An exposed run of hydrophobic side chains with a polar rim sets a binder two tasks: cover the greasy middle closely, and meet the rim without stranding groups that would otherwise hydrogen-bond to water. A largely helical site on a DUF2624 domain-containing protein from Bacillaceae poses this problem.

The target sequence is: MKLFEMMINHKVNTITPDELLGLARQYNVKLTKDQASIICKVVAGKNINVFNKVERQKAIKQVADQTGLATANELEAIFQQLTANLK

The starting design, a 90-residue minibinder, is: SGKIKKLAKEVIEAIKAGDKEKALSLLKEVKEEAISQVKSEKTKEKIGNLYNMAEFLIMYFAGKGEPLLPEAVLEIIEEIMEEVKEDQNN

Folding the sequences together gives this model.
């Protein structure tokens, strides 16, 4: 699944708050515009490998440190949806 | 199976033609045909997961000039075919 992972990681690395809000809506994750902006500041441009647990957990912790557990839990839910189909 | 290979080719041609709706419809046929050829519920679940991955790529990247989209979708369909083959060898 090398190409799939590359395309997902690229999308995450370039994601805008509006795109994140759309993605969250599709996954039934409730995000405010402010929360989406904070998440994008943490993840965009960082070359995060969404399929690496350590890198996901680091991003989640950075969001928790900046805005609290509620937004961090929403990011965790989005990451879980993006990775749920890989087994 | 030859039918899944034929459908896969049609999915890729639809992607390259920019026909998102046709690509999604043909991808659903790939899933249905693959599921019809397997017995294991675990294999059906794996095929469903692989289908969801390919569907996601087409939904979010089709028509946006992504040069890797056809190859990425084909890679997933080839994994579906491998799952069917492994199920039939048991």
């Amino acid at each position: 699944m090398k190409l799939f992972e590359m395309m997902i990681n690229h999308k995450v690395n370039t994601i805008t708050p509006d795109e994140l809000l759309g993605l969250a809506r599709q996954y039934n994750v409730k995000l405010t515009k402010d929360q989406a902006s904070i998440i994008c500041k943490v993840v965009a441009g960082k070359n995060i490998n969404v399929f690496n647990k350590v890198e996901r957990q680091k991003a989640i912790k950075q969001v928790a440190d900046q805005t609290g557990l509620a937004t961090a839990n929403e990011l965790e839910a989005i990451f879980q949806q993006l990775t749920a189909n890989l087994k | 199976s030859g039918k899944i290979k034929k459908l896969a080719k049609e999915v890729i041609e639809a992607i390259k033609a920019g026909d998102k709706e046709k690509a999604l419809s043909l991808l659903k046929e790939v899933k249905e045909e693959a599921i019809s050829q397997v017995k294991s519920e675990k294999t059906k679940e794996k095929i469903g997961n692989l289908y969801n991955m390919a569907e996601f790529l087409i939904m979010y990247f089709a028509g946006k000039g992504e040069p890797l989209l056809p190859e990425a979708v084909l890679e997933i369909i080839e994994e579906i075919m491998e799952e069917v083959k492994e199920d039939q060898n048991n």

All structures are computed, and statements about binding express the predicted quality of the interface, untested by experiment.

The binder meets the target mainly with helices 3 and 4. On helix 3, Met53 lies against target Met1, Phe4, Asn85 and Leu86, while Phe56 covers target Ile8, Leu23 and Leu82. Helix 4 runs past the target's N-terminus, where binder Glu75 hydrogen-bonds to the backbone of target Leu3. Each round mutates the incumbent, the best design so far, and is judged against it.

Round 1 tries Y60L and A62V, and predicted binding stays about the same. Binder Tyr60 hydrogen-bonds to target Gln26, whereas leucine cannot and only grazes target Ile8 and Leu23. Binder position 62, in a loop, makes no lasting contact either way. The tyrosine's hydrogen bond therefore seems dispensable. The starting design remains the incumbent.

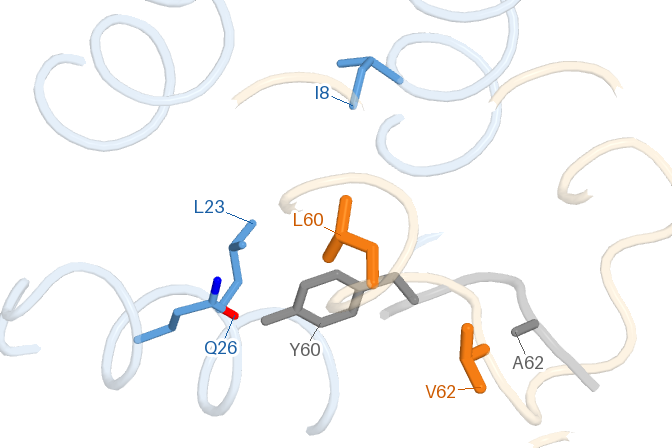
Y60L and A62V with target Ile8, Leu23 and Gln26, showing old side chains in gray, new ones in orange and target residues in blue. The close-ups each come from a single predicted structure, whose polar contacts are dashed; the text follows the consensus of the predictions, so the two can differ.

Round 2 combines M53A, E55K, Y60H and L68M, leaving predicted binding essentially unchanged. Binder Ala53 retains only target Phe4 from the methionine's partners. Meanwhile, binder His60 preserves the hydrogen bond to target Gln26, and binder Met68 reaches target Met7. Losses and gains may offset each other, and nothing is carried forward.

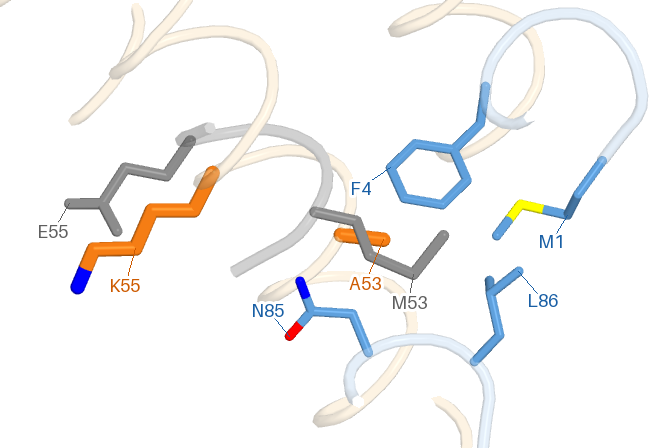
M53A and E55K with target Met1, Phe4, Asn85 and Leu86.

In round 3, M53P, Y60H, G65D and E71K are predicted to boost binding greatly. Binder Pro53 keeps only target Phe4, and binder His60 rests on target Lys11 in place of the tyrosine's bond to Gln26. Binder Lys71 touches target Leu3 as the glutamate does, and binder Asp65 stays off the interface. Elsewhere, helix 4 releases target Met1, while binder Asn49 and Asn52 gain hydrogen bonds to the backbone of target Ala84 and Gln81, respectively. Proline is compact and can bend a helix, so it may let helix 3 settle differently, though no single mutation can take the credit. All four enter the incumbent.

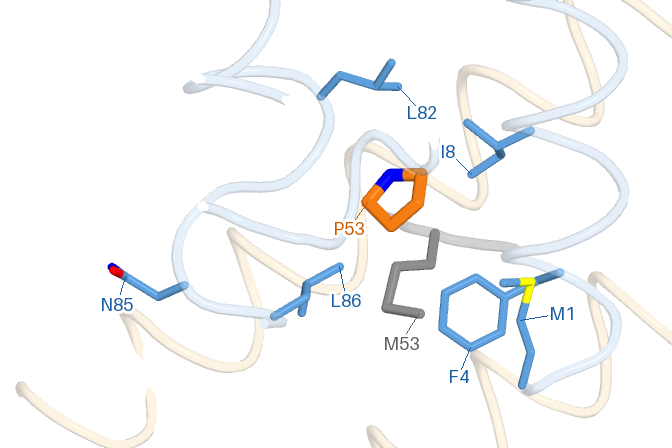
M53P among target Met1, Phe4, Ile8, Leu82, Asn85 and Leu86.

Round 4 brings N49S, F56V, A72F and E75V, which are predicted to weaken binding sharply. The variant cannot be placed reliably on the target, so only the old contacts offer clues. Binder Phe56 spans target Ile8, Lys11, Leu23 and Leu82, probably too much surface for valine. Binder Glu75 hydrogen-bonds to the backbone of target Leu3 and Phe4, which a hydrocarbon side chain cannot do. The incumbent stands.

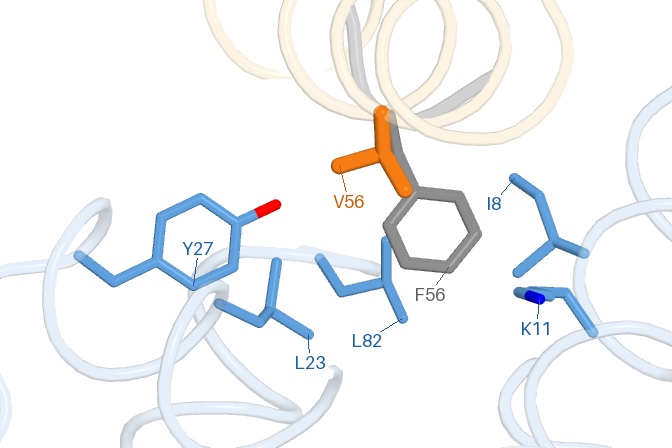
F56V, laid onto the earlier design's pose, with target Ile8, Lys11, Leu23, Tyr27 and Leu82.

F56W and L69V, in round 5, are predicted to diminish binding severely. Again no dependable arrangement emerges. Tryptophan may be too bulky for the space binder Phe56 fills, and valine may fall short of target Met7, which binder Leu69 touches. A hydrophobic replacement still has to match the shape available. Both are dropped.

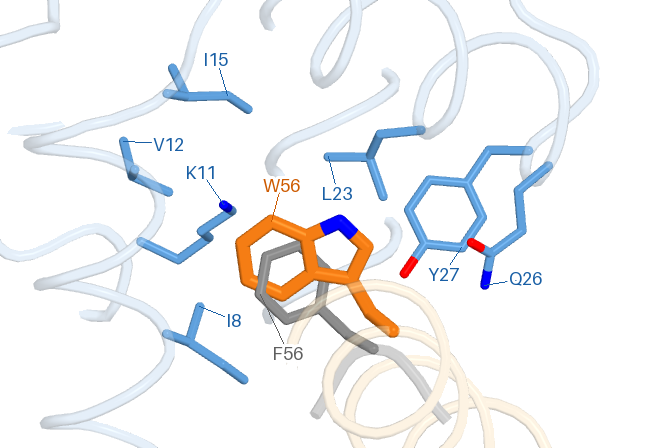
F56W with surrounding target residues, including Ile8, Lys11, Leu23 and Tyr27.

Round 6 makes K6E, P53M, E55K and H60F, and the set is predicted to weaken binding greatly. Binder Met53 regains target Met1 and Leu86, while the backbone hydrogen bonds to target Ala84 and Gln81 disappear. Binder Lys55 loses the glutamate's bond to target Gln26, and binder Phe60 trades target Lys11 for Leu23, Gln26 and Tyr27. Binder position 6 makes no contact. The added packing apparently comes with a poorer overall fit, and the incumbent is retained.

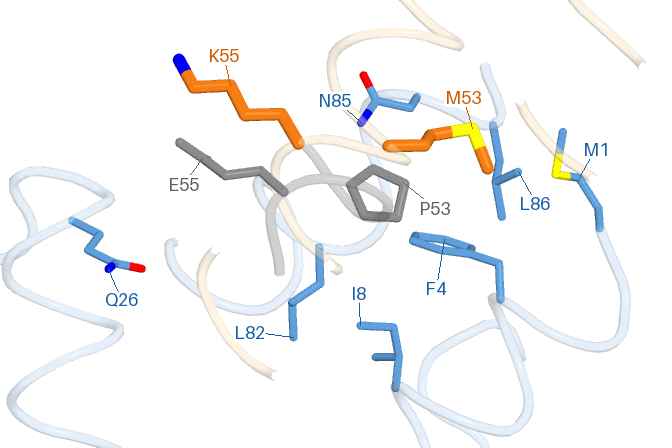
P53M and E55K with target residues including Met1, Phe4, Gln26 and Leu86.

Round 7 pairs A72L with I76W, a combination predicted to diminish binding steeply. In the incumbent, binder Ala72 sits against target Leu3, Phe4 and Met7, and binder Ile76 against Phe4. The variant has no trustworthy placement, plausibly because larger side chains hold helix 4 away from a surface it already meets closely. Neither is kept.

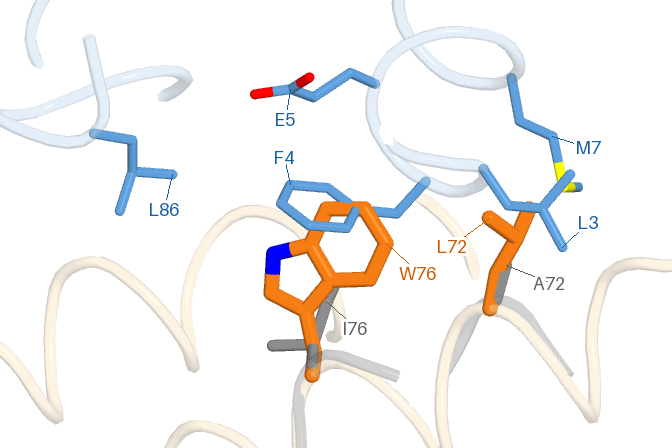
A72L and I76W, superimposed on the earlier design's pose, with target Leu3, Phe4, Glu5, Met7 and Leu86.

For round 8, the mutations are L50V and F61W, and they are predicted to weaken binding greatly. Binder position 50 still touches target Leu86, and binder position 61 still covers target Met7 and Lys11. Only the contact between binder Ala72 and target Met7 is lost, which hardly explains so large a decline. The incumbent stays.

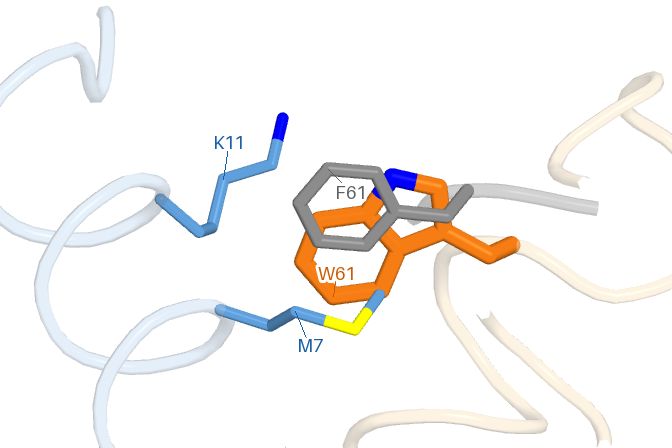
F61W beside target Met7 and Lys11.

Round 9 introduces K5R and I12A, which are predicted to strengthen binding. Both lie in binder helix 1, without steady target contact before or after. Yet the interface shifts: binder Asn49 gains packing with target Asn85, and binder Pro53 with target Ala84. The backbone hydrogen bonds to target Ala84 and Gln81 lapse, as does the contact of binder Ala72 with target Met7. Any effect is presumably indirect, perhaps through the packing of the binder's own helices. Both mutations are carried forward.

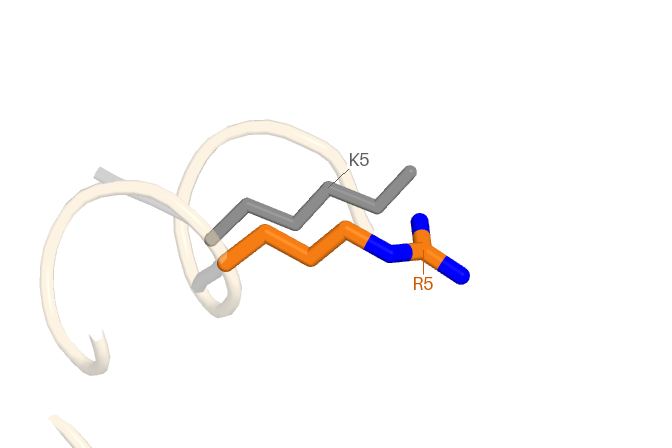
K5R on the binder, with no target residue near enough to draw.

In round 10, K20E, P53A, H60Q and E66P are predicted to diminish binding sharply. Binder Ala53 touches target Phe4, where proline meets target Ala84. Binder Gln60 and Pro66 only skim target Lys11 and Met7, respectively, which their predecessors press against. Binder Asn52 also loses its hydrogen bond to target Gln81, while binder position 20 remains out of contact. The interface seems to loosen in several places at once, and the variant is discarded.

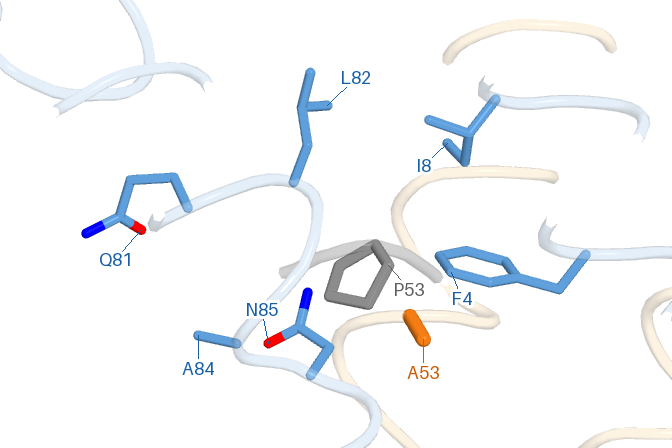
P53A with target Phe4, Ile8, Gln81, Leu82, Ala84 and Asn85.

Round 11 tests L50S, N52Y, L68M and E79A; together they are predicted to weaken binding greatly. Binder Tyr52 lies against target Tyr27 and Gln81 but lacks the asparagine's hydrogen bond. Binder Ala79 forfeits a salt bridge to target Lys2 and contact with target Phe4. Binder Ser50 remains marginal, and binder Met68 keeps target Leu3. The lost polar pairings are a plausible cause, and the incumbent holds.

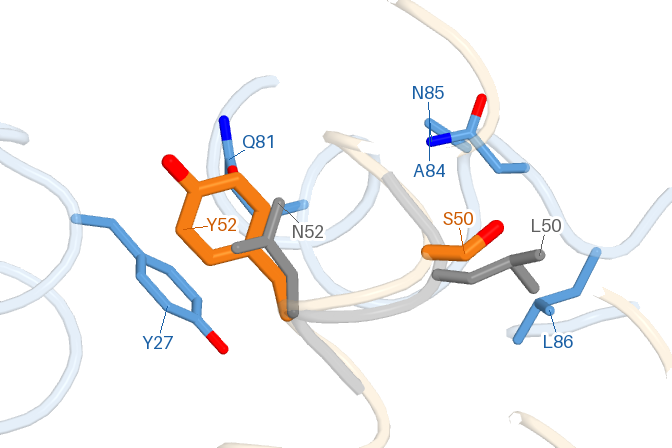
N52Y and L50S with target Tyr27, Gln81, Ala84, Asn85 and Leu86.

N49Y, H60W, F61E and E66Y make up round 12 and are predicted to diminish binding severely. No reliable complex is obtained. In the incumbent, binder Asn49 hydrogen-bonds to target Asn85, and binder Phe61 covers target Met7, His10 and Lys11. Glutamate might look attractive near a lysine, but it would replace an aromatic cover for methionine with a charge that is costly to bury. The other three mutations add bulk, and none of the four is adopted.

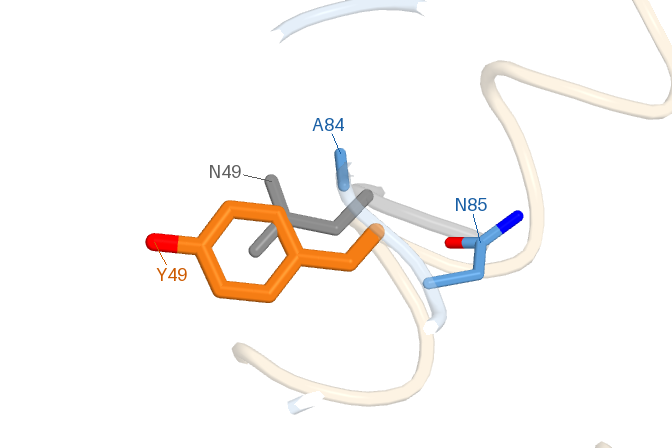
N49Y next to target Ala84 and Asn85.

Round 13 applies F56L, F61W, A72R and E75H, which are predicted to weaken binding drastically. With the variant's position uncertain, the reasons are conjecture. Arginine puts a long, charged chain where binder Ala72 nestles against target Leu3 and Phe4. Histidine removes the carboxylate of binder Glu75, a group well suited to the exposed backbone NH groups at the start of a target helix. Both binder phenylalanines are also replaced. The incumbent is unchanged.

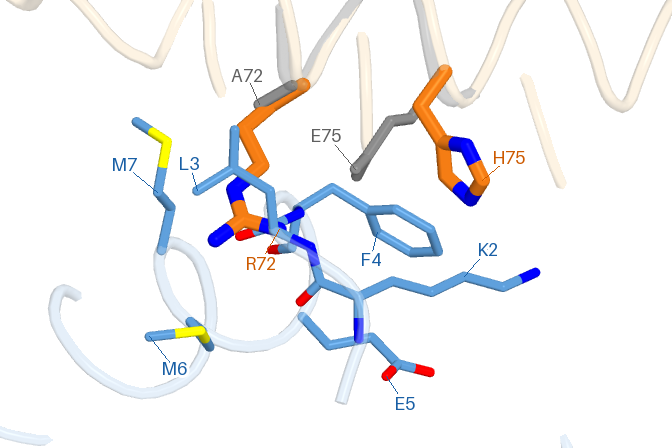
A72R and E75H, placed on the earlier design's pose, with target residues Lys2 through Met7.

Round 14, with L50V, F56Y, L57M and E66Q, is predicted to diminish binding greatly. These substitutions look conservative, yet the variant finds no convincing placement. Tyrosine would bring a hydroxyl into the mostly nonpolar surroundings of binder Phe56, and flexible methionine may fit target Phe4, Met7 and Ile8 less snugly than binder Leu57. All four are set aside.

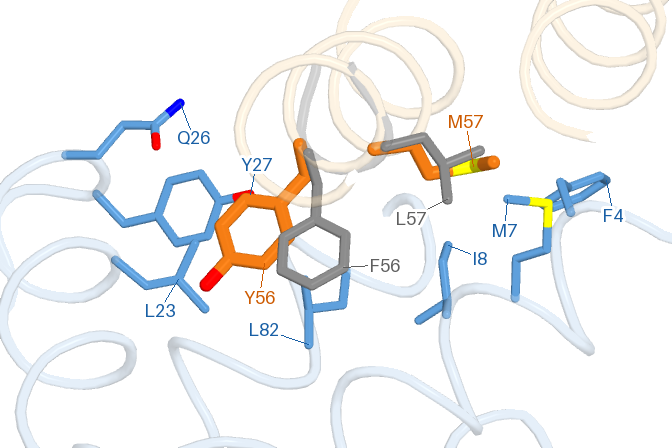
F56Y and L57M, overlaid on the earlier design's pose, with target residues including Phe4, Met7, Ile8, Leu23 and Leu82.

In round 15, V30I, P53M, E55K and E78V are predicted to weaken binding sharply. Binder Met53 exchanges target Ala84 for Met1, Phe4 and Leu86, and helix 4 returns to target Met1, as in round 6. Hydrogen bonds to target Gln26 and Gln81 vanish, and binder Leu57 leaves target Ile8. Binder positions 30 and 78 make no steady contact. The repetition suggests that methionine draws the binder back toward its starting arrangement. The incumbent remains.

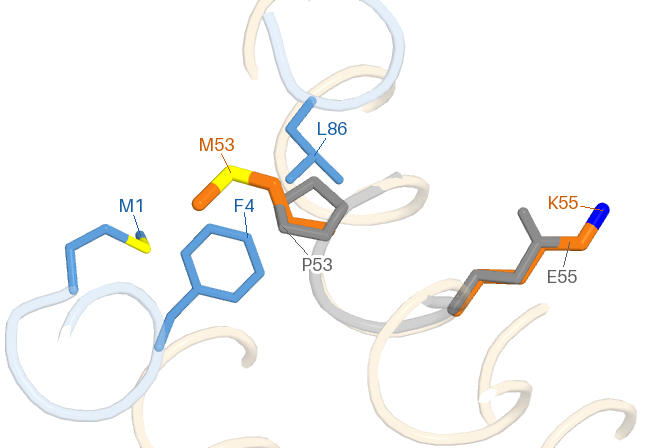
P53M and E55K, with the old binder laid onto the new pose, near target Met1, Phe4 and Leu86.

Round 16 combines I47V, L50F, E55K and M59D, and is predicted to boost binding. Binder Phe50 rests on target Ala84, which leucine only brushes. Binder Asn52 shifts its packing from target Gln81 to Tyr27 while keeping its hydrogen bond. Binder Val47 has no steady contact, and binder Asp59 scarcely reaches target Gln26. Binder Lys55 again gives up the bond to Gln26, so that loss is tolerable here, making P53M the likelier culprit in rounds 6 and 15. All four mutations join the incumbent.

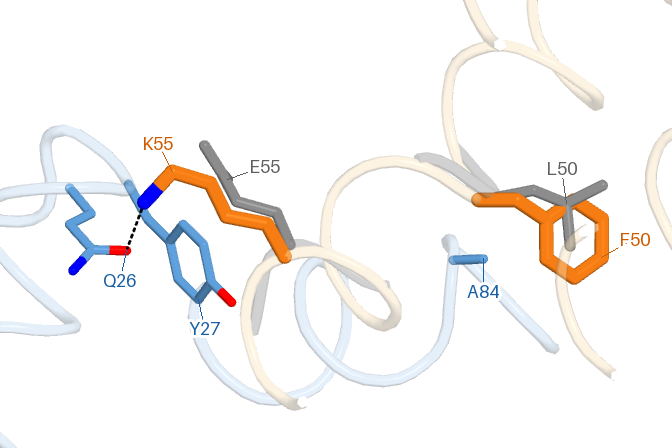
L50F and E55K with target Gln26, Tyr27 and Ala84.

Round 17 tries P53N, P67E, L68M and A72G, which are predicted to diminish binding. Binder Asn53 touches target Ile8 and hydrogen-bonds to the backbone of target Leu82, and binder Lys46 and Phe50 pick up target Asn85. However, binder Phe50 leaves target Ala84, binder Asn52 loses its bond to target Gln81, and binder Leu57 parts from target Ile8. Binder Gly72 only grazes the surface that alanine covers. The new contacts apparently fail to repay the old, and the variant is passed over.

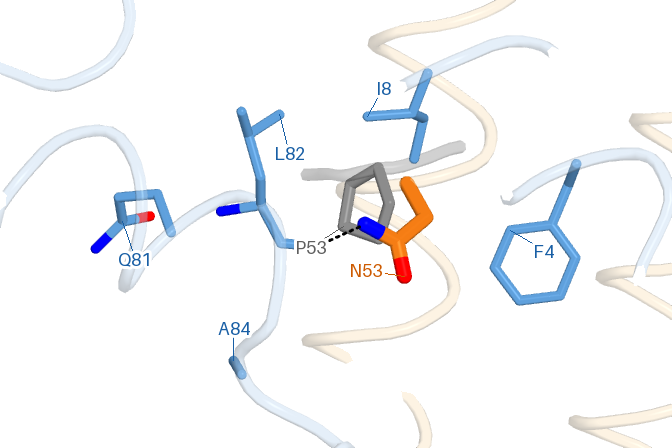
P53N with target Phe4, Ile8, Gln81, Leu82 and Ala84.

The best design overall comes from round 16 and is predicted to bind far more strongly than the start. It carries K5R, I12A, I47V, L50F, M53P, E55K, M59D, Y60H, G65D and E71K.

Its sequence is: SGKIRKLAKEVAEAIKAGDKEKALSLLKEVKEEAISQVKSEKTKEKVGNFYNPAKFLIDHFAGKDEPLLPKAVLEIIEEIMEEVKEDQNN

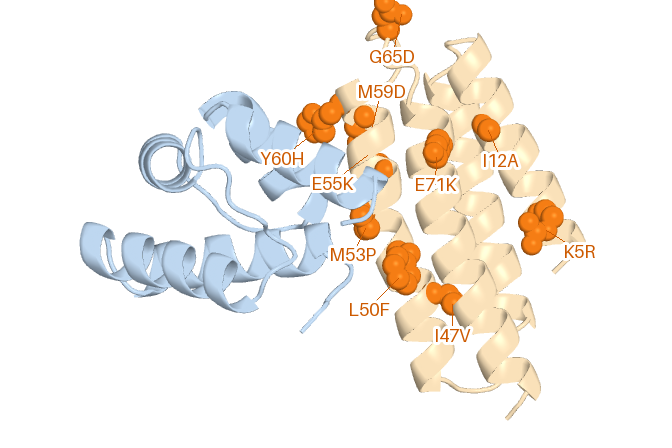
The whole final complex, with the target pale blue, the binder pale orange and side chains that differ from the start as orange spheres.

For this target, the predictions favor a closely fitted hydrophobic center. Binder Phe56 covers target Ile8, Lys11, Leu23 and Leu82, binder Leu57 meets target Phe4, Met7 and Ile8, and binder Phe61 lies over target Met7 and Lys11. Beside them, the favored design places Pro53 and Phe50 against target Ala84, His60 against target Lys11, and a small Ala72 against target Leu3 and Phe4.

At the rim, the predictions favor polar side chains with specific partners: binder Glu75 for the backbone of target Leu3 and Phe4, binder Glu79 for target Lys2, and binder Asn52 for target Gln81. A hydrogen bond to target Gln26 appears optional.

Because the mutations come in groups, each preference is an inference. Even so, the predictions consistently disfavor variants that replace binder Phe56, Phe61 or Glu75, make binder position 72 larger or smaller than alanine, or give up binder Pro53, even for a methionine that touches more of the target.